Researcher: The site on this WYL domain-containing protein from Pseudomonadota mixes arginines and polar loops with aromatic and aliphatic side chains. A binder has to cover the greasy parts without leaving buried polar groups unpaired.

The target is: MDKQDFQEHTRYVVTRRDESGKLRPDTIYVYRMYDDFMIVRRTNSDGRLLKLGYEDVVKIVKTVPVAKEDRFYIPDAVLEEKTWKDRTVMERYSSSPHMGK

The starting minibinder, 94 residues long, is: GKEELKKLIEKLEKYTKREFEKKYKNASEKEKEKIRKGLEESFEFLRKKKKARAIIEFIGAFDLLLNFNGEYSKEIKEMLEILQKIEKREKKRQ

Here is the predicted structure of the unmutated complex.
Amino acid sequence: MDKQDFQEHTRYVVTRRDESGKLRPDTIYVYRMYDDFMIVRRTNSDGRLLKLGYEDVVKIVKTVPVAKEDRFYIPDAVLEEKTWKDRTVMERYSSSPHMGK
Amino acid sequence: GKEELKKLIEKLEKYTKREFEKKYKNASEKEKEKIRKGLEESFEFLRKKKKARAIIEFIGAFDLLLNFNGEYSKEIKEMLEILQKIEKREKKRQ
């Protein structure tokens, strides 16, 4: 999909491609959007943020806007593009480790 | 309970502020003040919300600033174990 398909502070039920190319269902919350990727959190994760390319989302199944009082606070320094631009997301699955950077 | 969460938030706030000041000792005052304001707002939110999941999510988000390699410190791991038990109790009551 494309950047124009998403909005910040919105929850999406999606079909996404993981790093191995496999399609999986997911629920994500969007914190910040940049030209080629967004910073999201997956539902019921260990709380860690994820770098997700727009092209790795295949389909939006459901869109749920999140009211300001229900939004989570994250320090802006965590969300800055320079922090994420060259980062490779390391998934913490024992069967599919990926190198950082 | 909620008293247990209050104590964990206080412990986490002390830990986070201490580690921030160590790591960002040489950062500009503008950058430091931005992060300090964010931390104050975060802890105000956690005290109001009083949910284990919210604290877990704060820890995960702030890990990027304090422990970027994905390895939680022993102190954080211990807090997460307690928080996960509290979260299970919260879900059982609902």

Modeller: Every structure and binding effect we discuss is a computational prediction, not a measurement. At the start, the binder's helix 2 lies against target F72 and Y73, while helix 3 forms salt bridges with target R41 and R48 and covers L49, I74, V78 and W84. Each mutant is compared with the baseline, the best design so far.

Researcher: Does G38W, in helix 2, retain, exceed or fall short of the baseline's binding?

Modeller: It is predicted to retain it, and the baseline stays. Glycine only grazes target Y73. Tryptophan rests on Y73 and P75 and hydrogen-bonds to the Y73 backbone. The binder shifts, gaining some contacts and losing others, including its K34 salt bridge to target E80, so the effects may cancel.

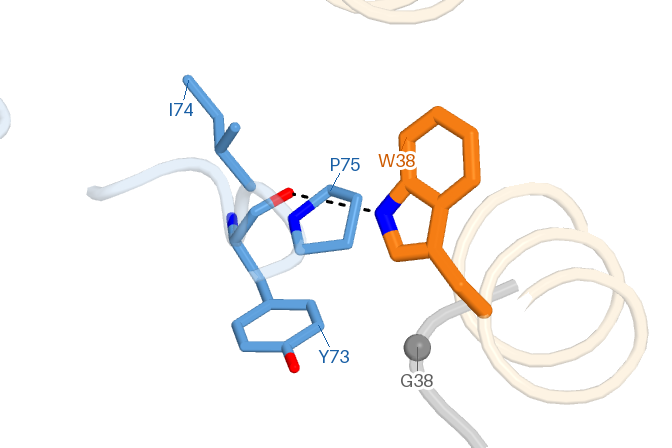
G38W beside target Y73, I74 and P75, with the old side chain gray, the new one orange and target residues blue. These views use one predicted model apiece and draw its polar contacts as dashes; the text goes by what most predictions agree on, which may be fewer bonds.

Researcher: Does binding rise after G60W, in helix 3?

Modeller: No, predicted binding falls. Glycine lightly brushes target D46, G47 and R48, and with tryptophan the binder cannot be placed reliably. There is probably no room for the ring.

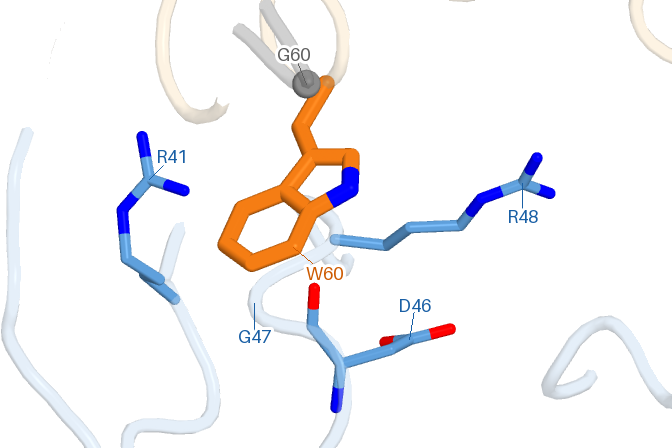
G60W with target R41, D46, G47 and R48.

Researcher: Say we put S42W into helix 2. Gain, loss or no real change?

Modeller: A predicted loss. Serine sits against target Y73, whereas the mutant has no dependable binding position. The larger side chain may crowd that tyrosine.

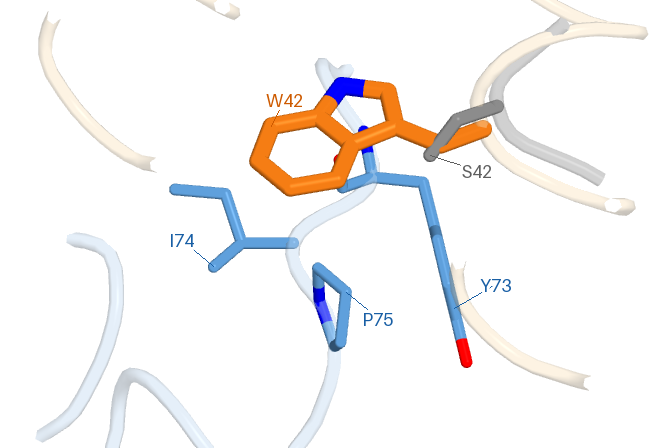
S42W with target Y73, I74 and P75.

Researcher: How does R53M, in helix 3, compare with the baseline?

Modeller: Its computed binding falls short. Arginine donates a hydrogen bond to the backbone of target S45. Methionine's side chain cannot, which may be why no convincing complex emerges.

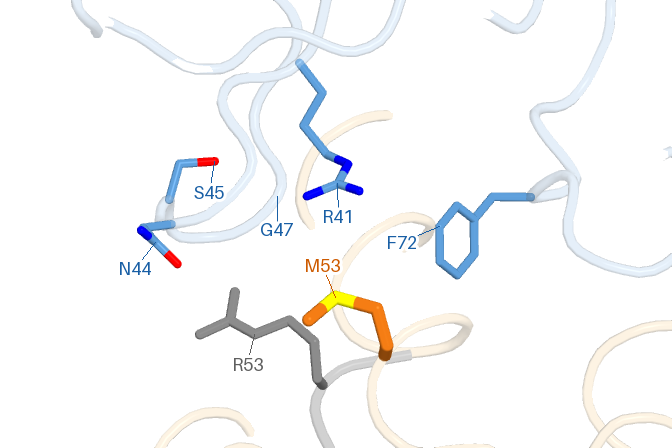
R53M with target N44, S45 and F72.

Researcher: Does F43L, in helix 2, raise binding?

Modeller: Yes, predicted binding rises, and this mutant becomes the baseline. Neither side chain touches the target consistently. Elsewhere, binder K34 gains contact with target A77 and binder I56 with target D46, while binder A61 leaves target I74. The benefit seems indirect, perhaps through how the helices settle together.

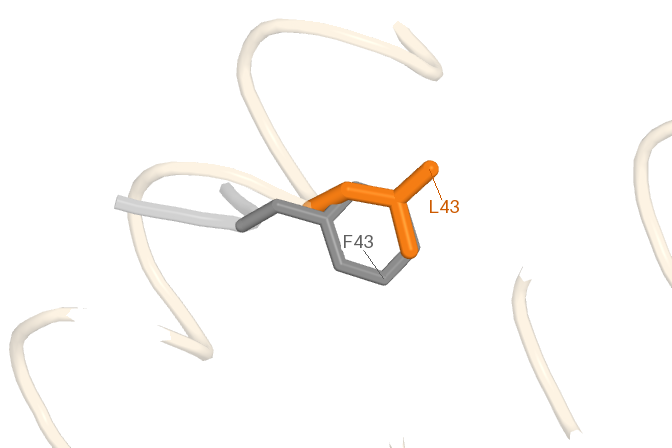
F43L, with no target residue near enough to draw.

Researcher: Suppose we add A61S in helix 3. Gain, loss or neither?

Modeller: A large predicted gain, so it joins F43L in the baseline. Alanine touches target V78; serine touches target I74 and hydrogen-bonds to target R41. It plausibly suits this boundary because it offers the arginine a partner while staying small enough to fit beside nonpolar residues.

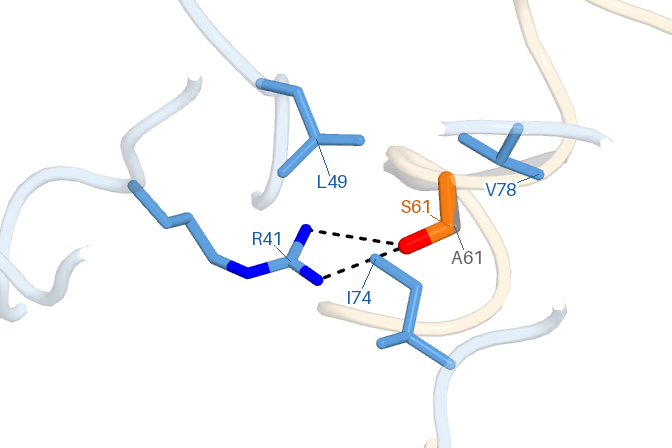
A61S with target R41, L49, I74 and V78.

Researcher: Does E57D, in helix 3, match, exceed or trail that new baseline?

Modeller: It trails in predicted binding. Both acids form a salt bridge and a backbone hydrogen bond with target R41, but glutamate also hydrogen-bonds to target Y31 and touches F72. Aspartate, a carbon shorter, apparently lacks the reach.

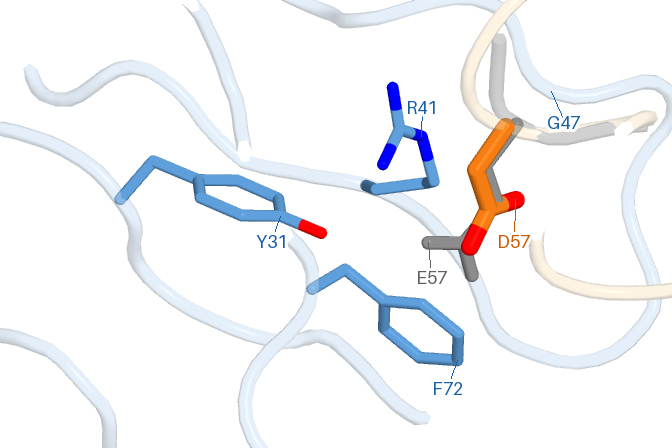
E57D with target Y31, R41 and F72.

Researcher: Does binding rise with F68K, in the loop after helix 3?

Modeller: No, it is predicted to fall sharply. Neither residue holds a steady target contact in this comparison, yet the binder shifts and loses contacts with target F72 and Y73. Local contacts don't explain it.

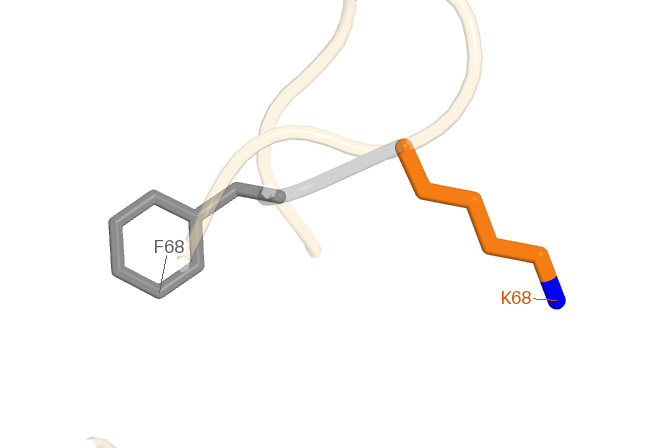
F68K, with the old binder overlaid on the new pose and no target residue near enough to draw.

Researcher: Say we make N69G in the same loop. Gain, loss or no real change?

Modeller: A large computed loss. Asparagine has no lasting target contact. Glycine gains a backbone hydrogen bond to target R48, but binder K49 leaves target F72 and binder L64 leaves target R87. Glycine may make the loop too flexible.

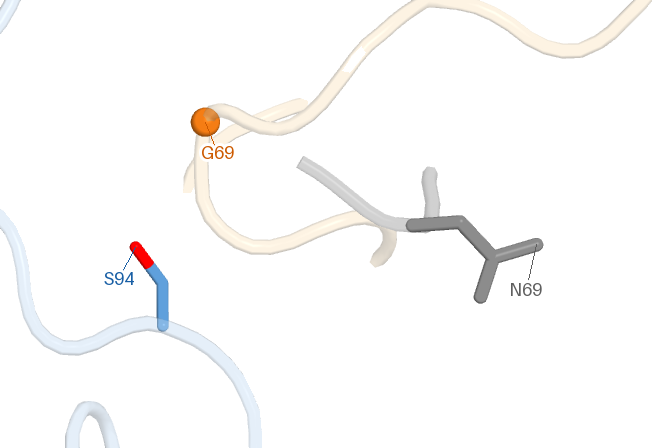
N69G near target S94, with the old binder overlaid on the new pose.

Researcher: Does S42N retain, exceed or fall short of the baseline's binding?

Modeller: It falls far short in the prediction. Asparagine keeps serine's contact with target Y73, bonds to its backbone and reaches F72. But the binder moves, losing its K34 salt bridge to target E80 and its E41 hydrogen bond to target Y73. Together with S42W, this suggests the position needs a small residue.

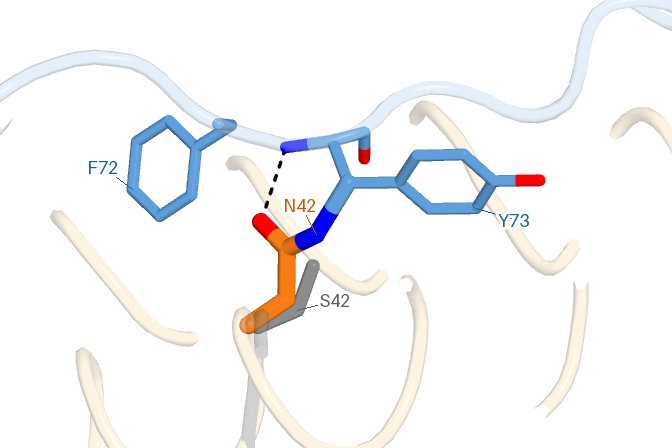
S42N with target F72 and Y73, the old binder overlaid on the new pose.

Researcher: Does binding rise after E41K, in helix 2?

Modeller: No, modelled binding drops steeply. Glutamate lies against target Y73 and hydrogen-bonds to it. Lysine keeps the contact without the bond, and binder S42 and F45 slip off that ring as the pose shifts. A hydrogen-bond acceptor here probably helps align the helix.

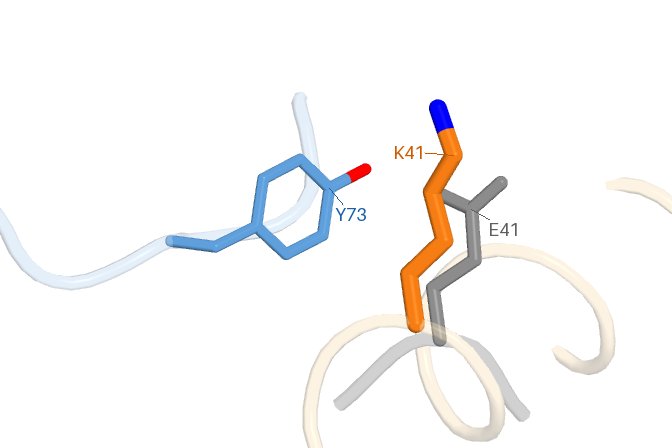
E41K with target Y73.

Researcher: Suppose the substitution is G60S. Gain, loss or neither?

Modeller: A large predicted loss. Glycine skims target R41, G47, R48 and L49, and with serine no reliable placement is found. Even a small side chain seems too much here.

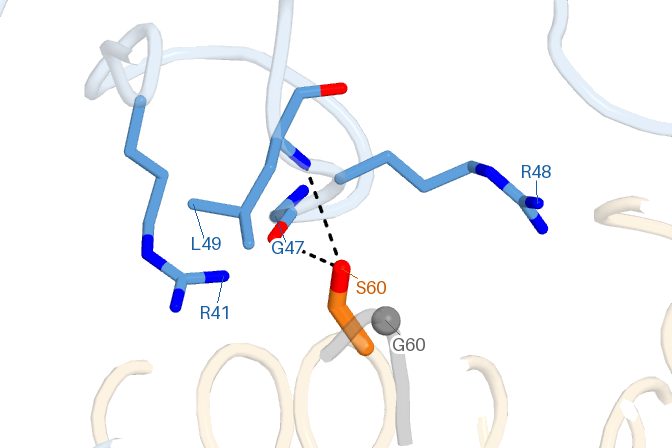
G60S with target R41, G47, R48 and L49.

Researcher: Where does R53L stand against the baseline?

Modeller: Far below it in predicted binding. Arginine now touches target N44 and F72 as well as bonding to the S45 backbone. Leucine keeps none of this, and the binder shifts. As with methionine, a nonpolar chain seems unable to replace a long hydrogen-bond donor.

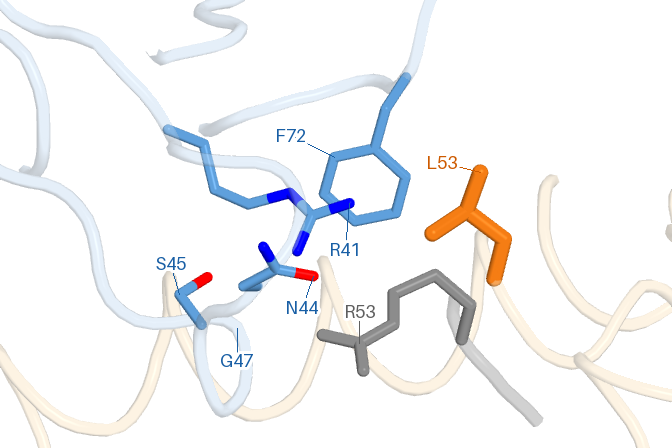
R53L with target N44, S45 and F72.

Researcher: Does L65P, in helix 3, raise binding?

Modeller: No, computed binding falls heavily. Leucine covers target A77 and V78. Proline holds neither, and the shifted binder also loses contacts with target Y73. Lacking a backbone NH, proline may distort the helix besides removing nonpolar surface.

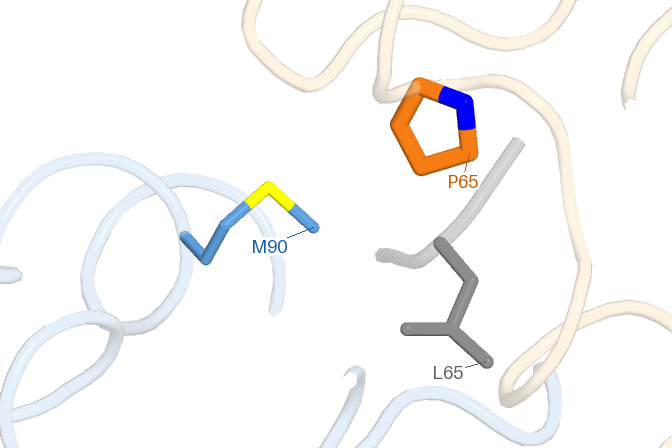
L65P near target M90, with the old binder overlaid on the new pose.

Researcher: Say we introduce L64V next door. Gain, loss or no real change?

Modeller: A predicted gain, carried into the baseline with F43L and A61S. Leucine touches target T83, W84 and R87. Valine keeps W84, meets target L49 and V78, and makes a backbone hydrogen bond to R87. The shorter side chain may nestle better into this hydrophobic patch and let the backbone approach.

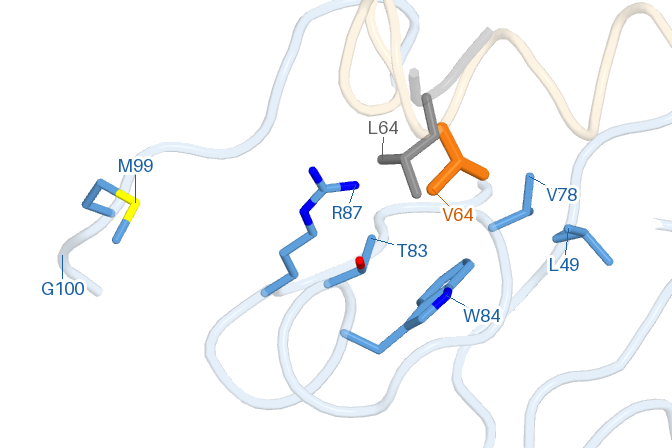
L64V with target L49, V78, T83, W84 and R87.

Researcher: Does G60D retain, exceed or fall short of that baseline's binding?

Modeller: It is predicted to fall far short. Where glycine makes only glancing contact, aspartate forms salt bridges with target R41 and R48 and bonds to the L49 backbone. Yet the binder is displaced, and helix 2 loses contacts with target F72, Y73 and A77. As with tryptophan and serine, the likely problem is space, which complementary charge does not solve.

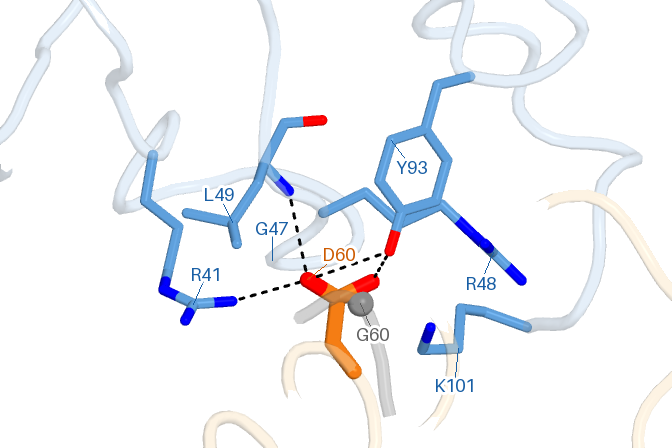
G60D with target R41, G47, R48 and L49.

Researcher: Which design comes out best?

Modeller: The one carrying F43L, A61S and L64V. Its predicted binding is far better than the starting design's, and its interface is modelled with confidence.

Its sequence is: GKEELKKLIEKLEKYTKREFEKKYKNASEKEKEKIRKGLEESLEFLRKKKKARAIIEFIGSFDVLLNFNGEYSKEIKEMLEILQKIEKREKKRQ

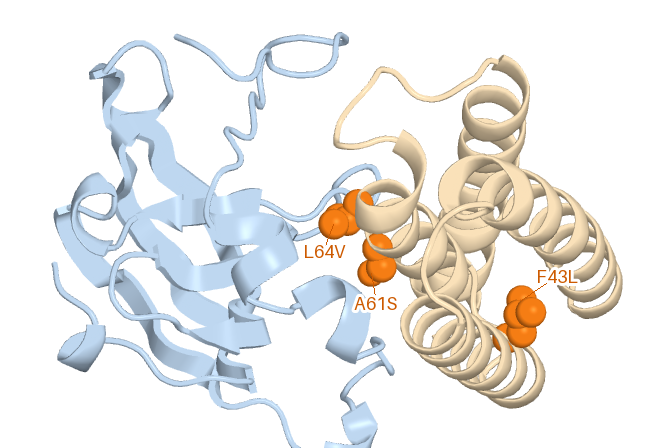
The final complex, with the target pale blue, the binder pale orange and the side chains changed by F43L, A61S and L64V as orange spheres.

Researcher: So what does this target want from a binder?

Modeller: The predictions favor a helix 3 that serves both kinds of surface. On the polar side, binder R53 supplies a long donor for the target S45 backbone, binder E57 an acid long enough to span target R41 and Y31, and binder S61 a small hydrogen-bonding partner for R41. Binder D63, untested by substitution, pairs with target R48. On the nonpolar side, the binder's compact V64 and its L65 cover target L49, A77, V78 and W84.

On helix 2, they favor an acceptor at E41 and a small residue at S42, both against target Y73, and leucine at 43, away from direct contact. Binder F45 and K49 rest on target F72, and binder K34 pairs with target E80.

They argue against a side chain at binder position 60, a larger one at 42, a nonpolar one at 53, a shorter acid at 57, lysine at 41 or 68, proline at 65 and glycine at 69. New local bonds are a poor guide when making them pulls the rest of the binder out of place.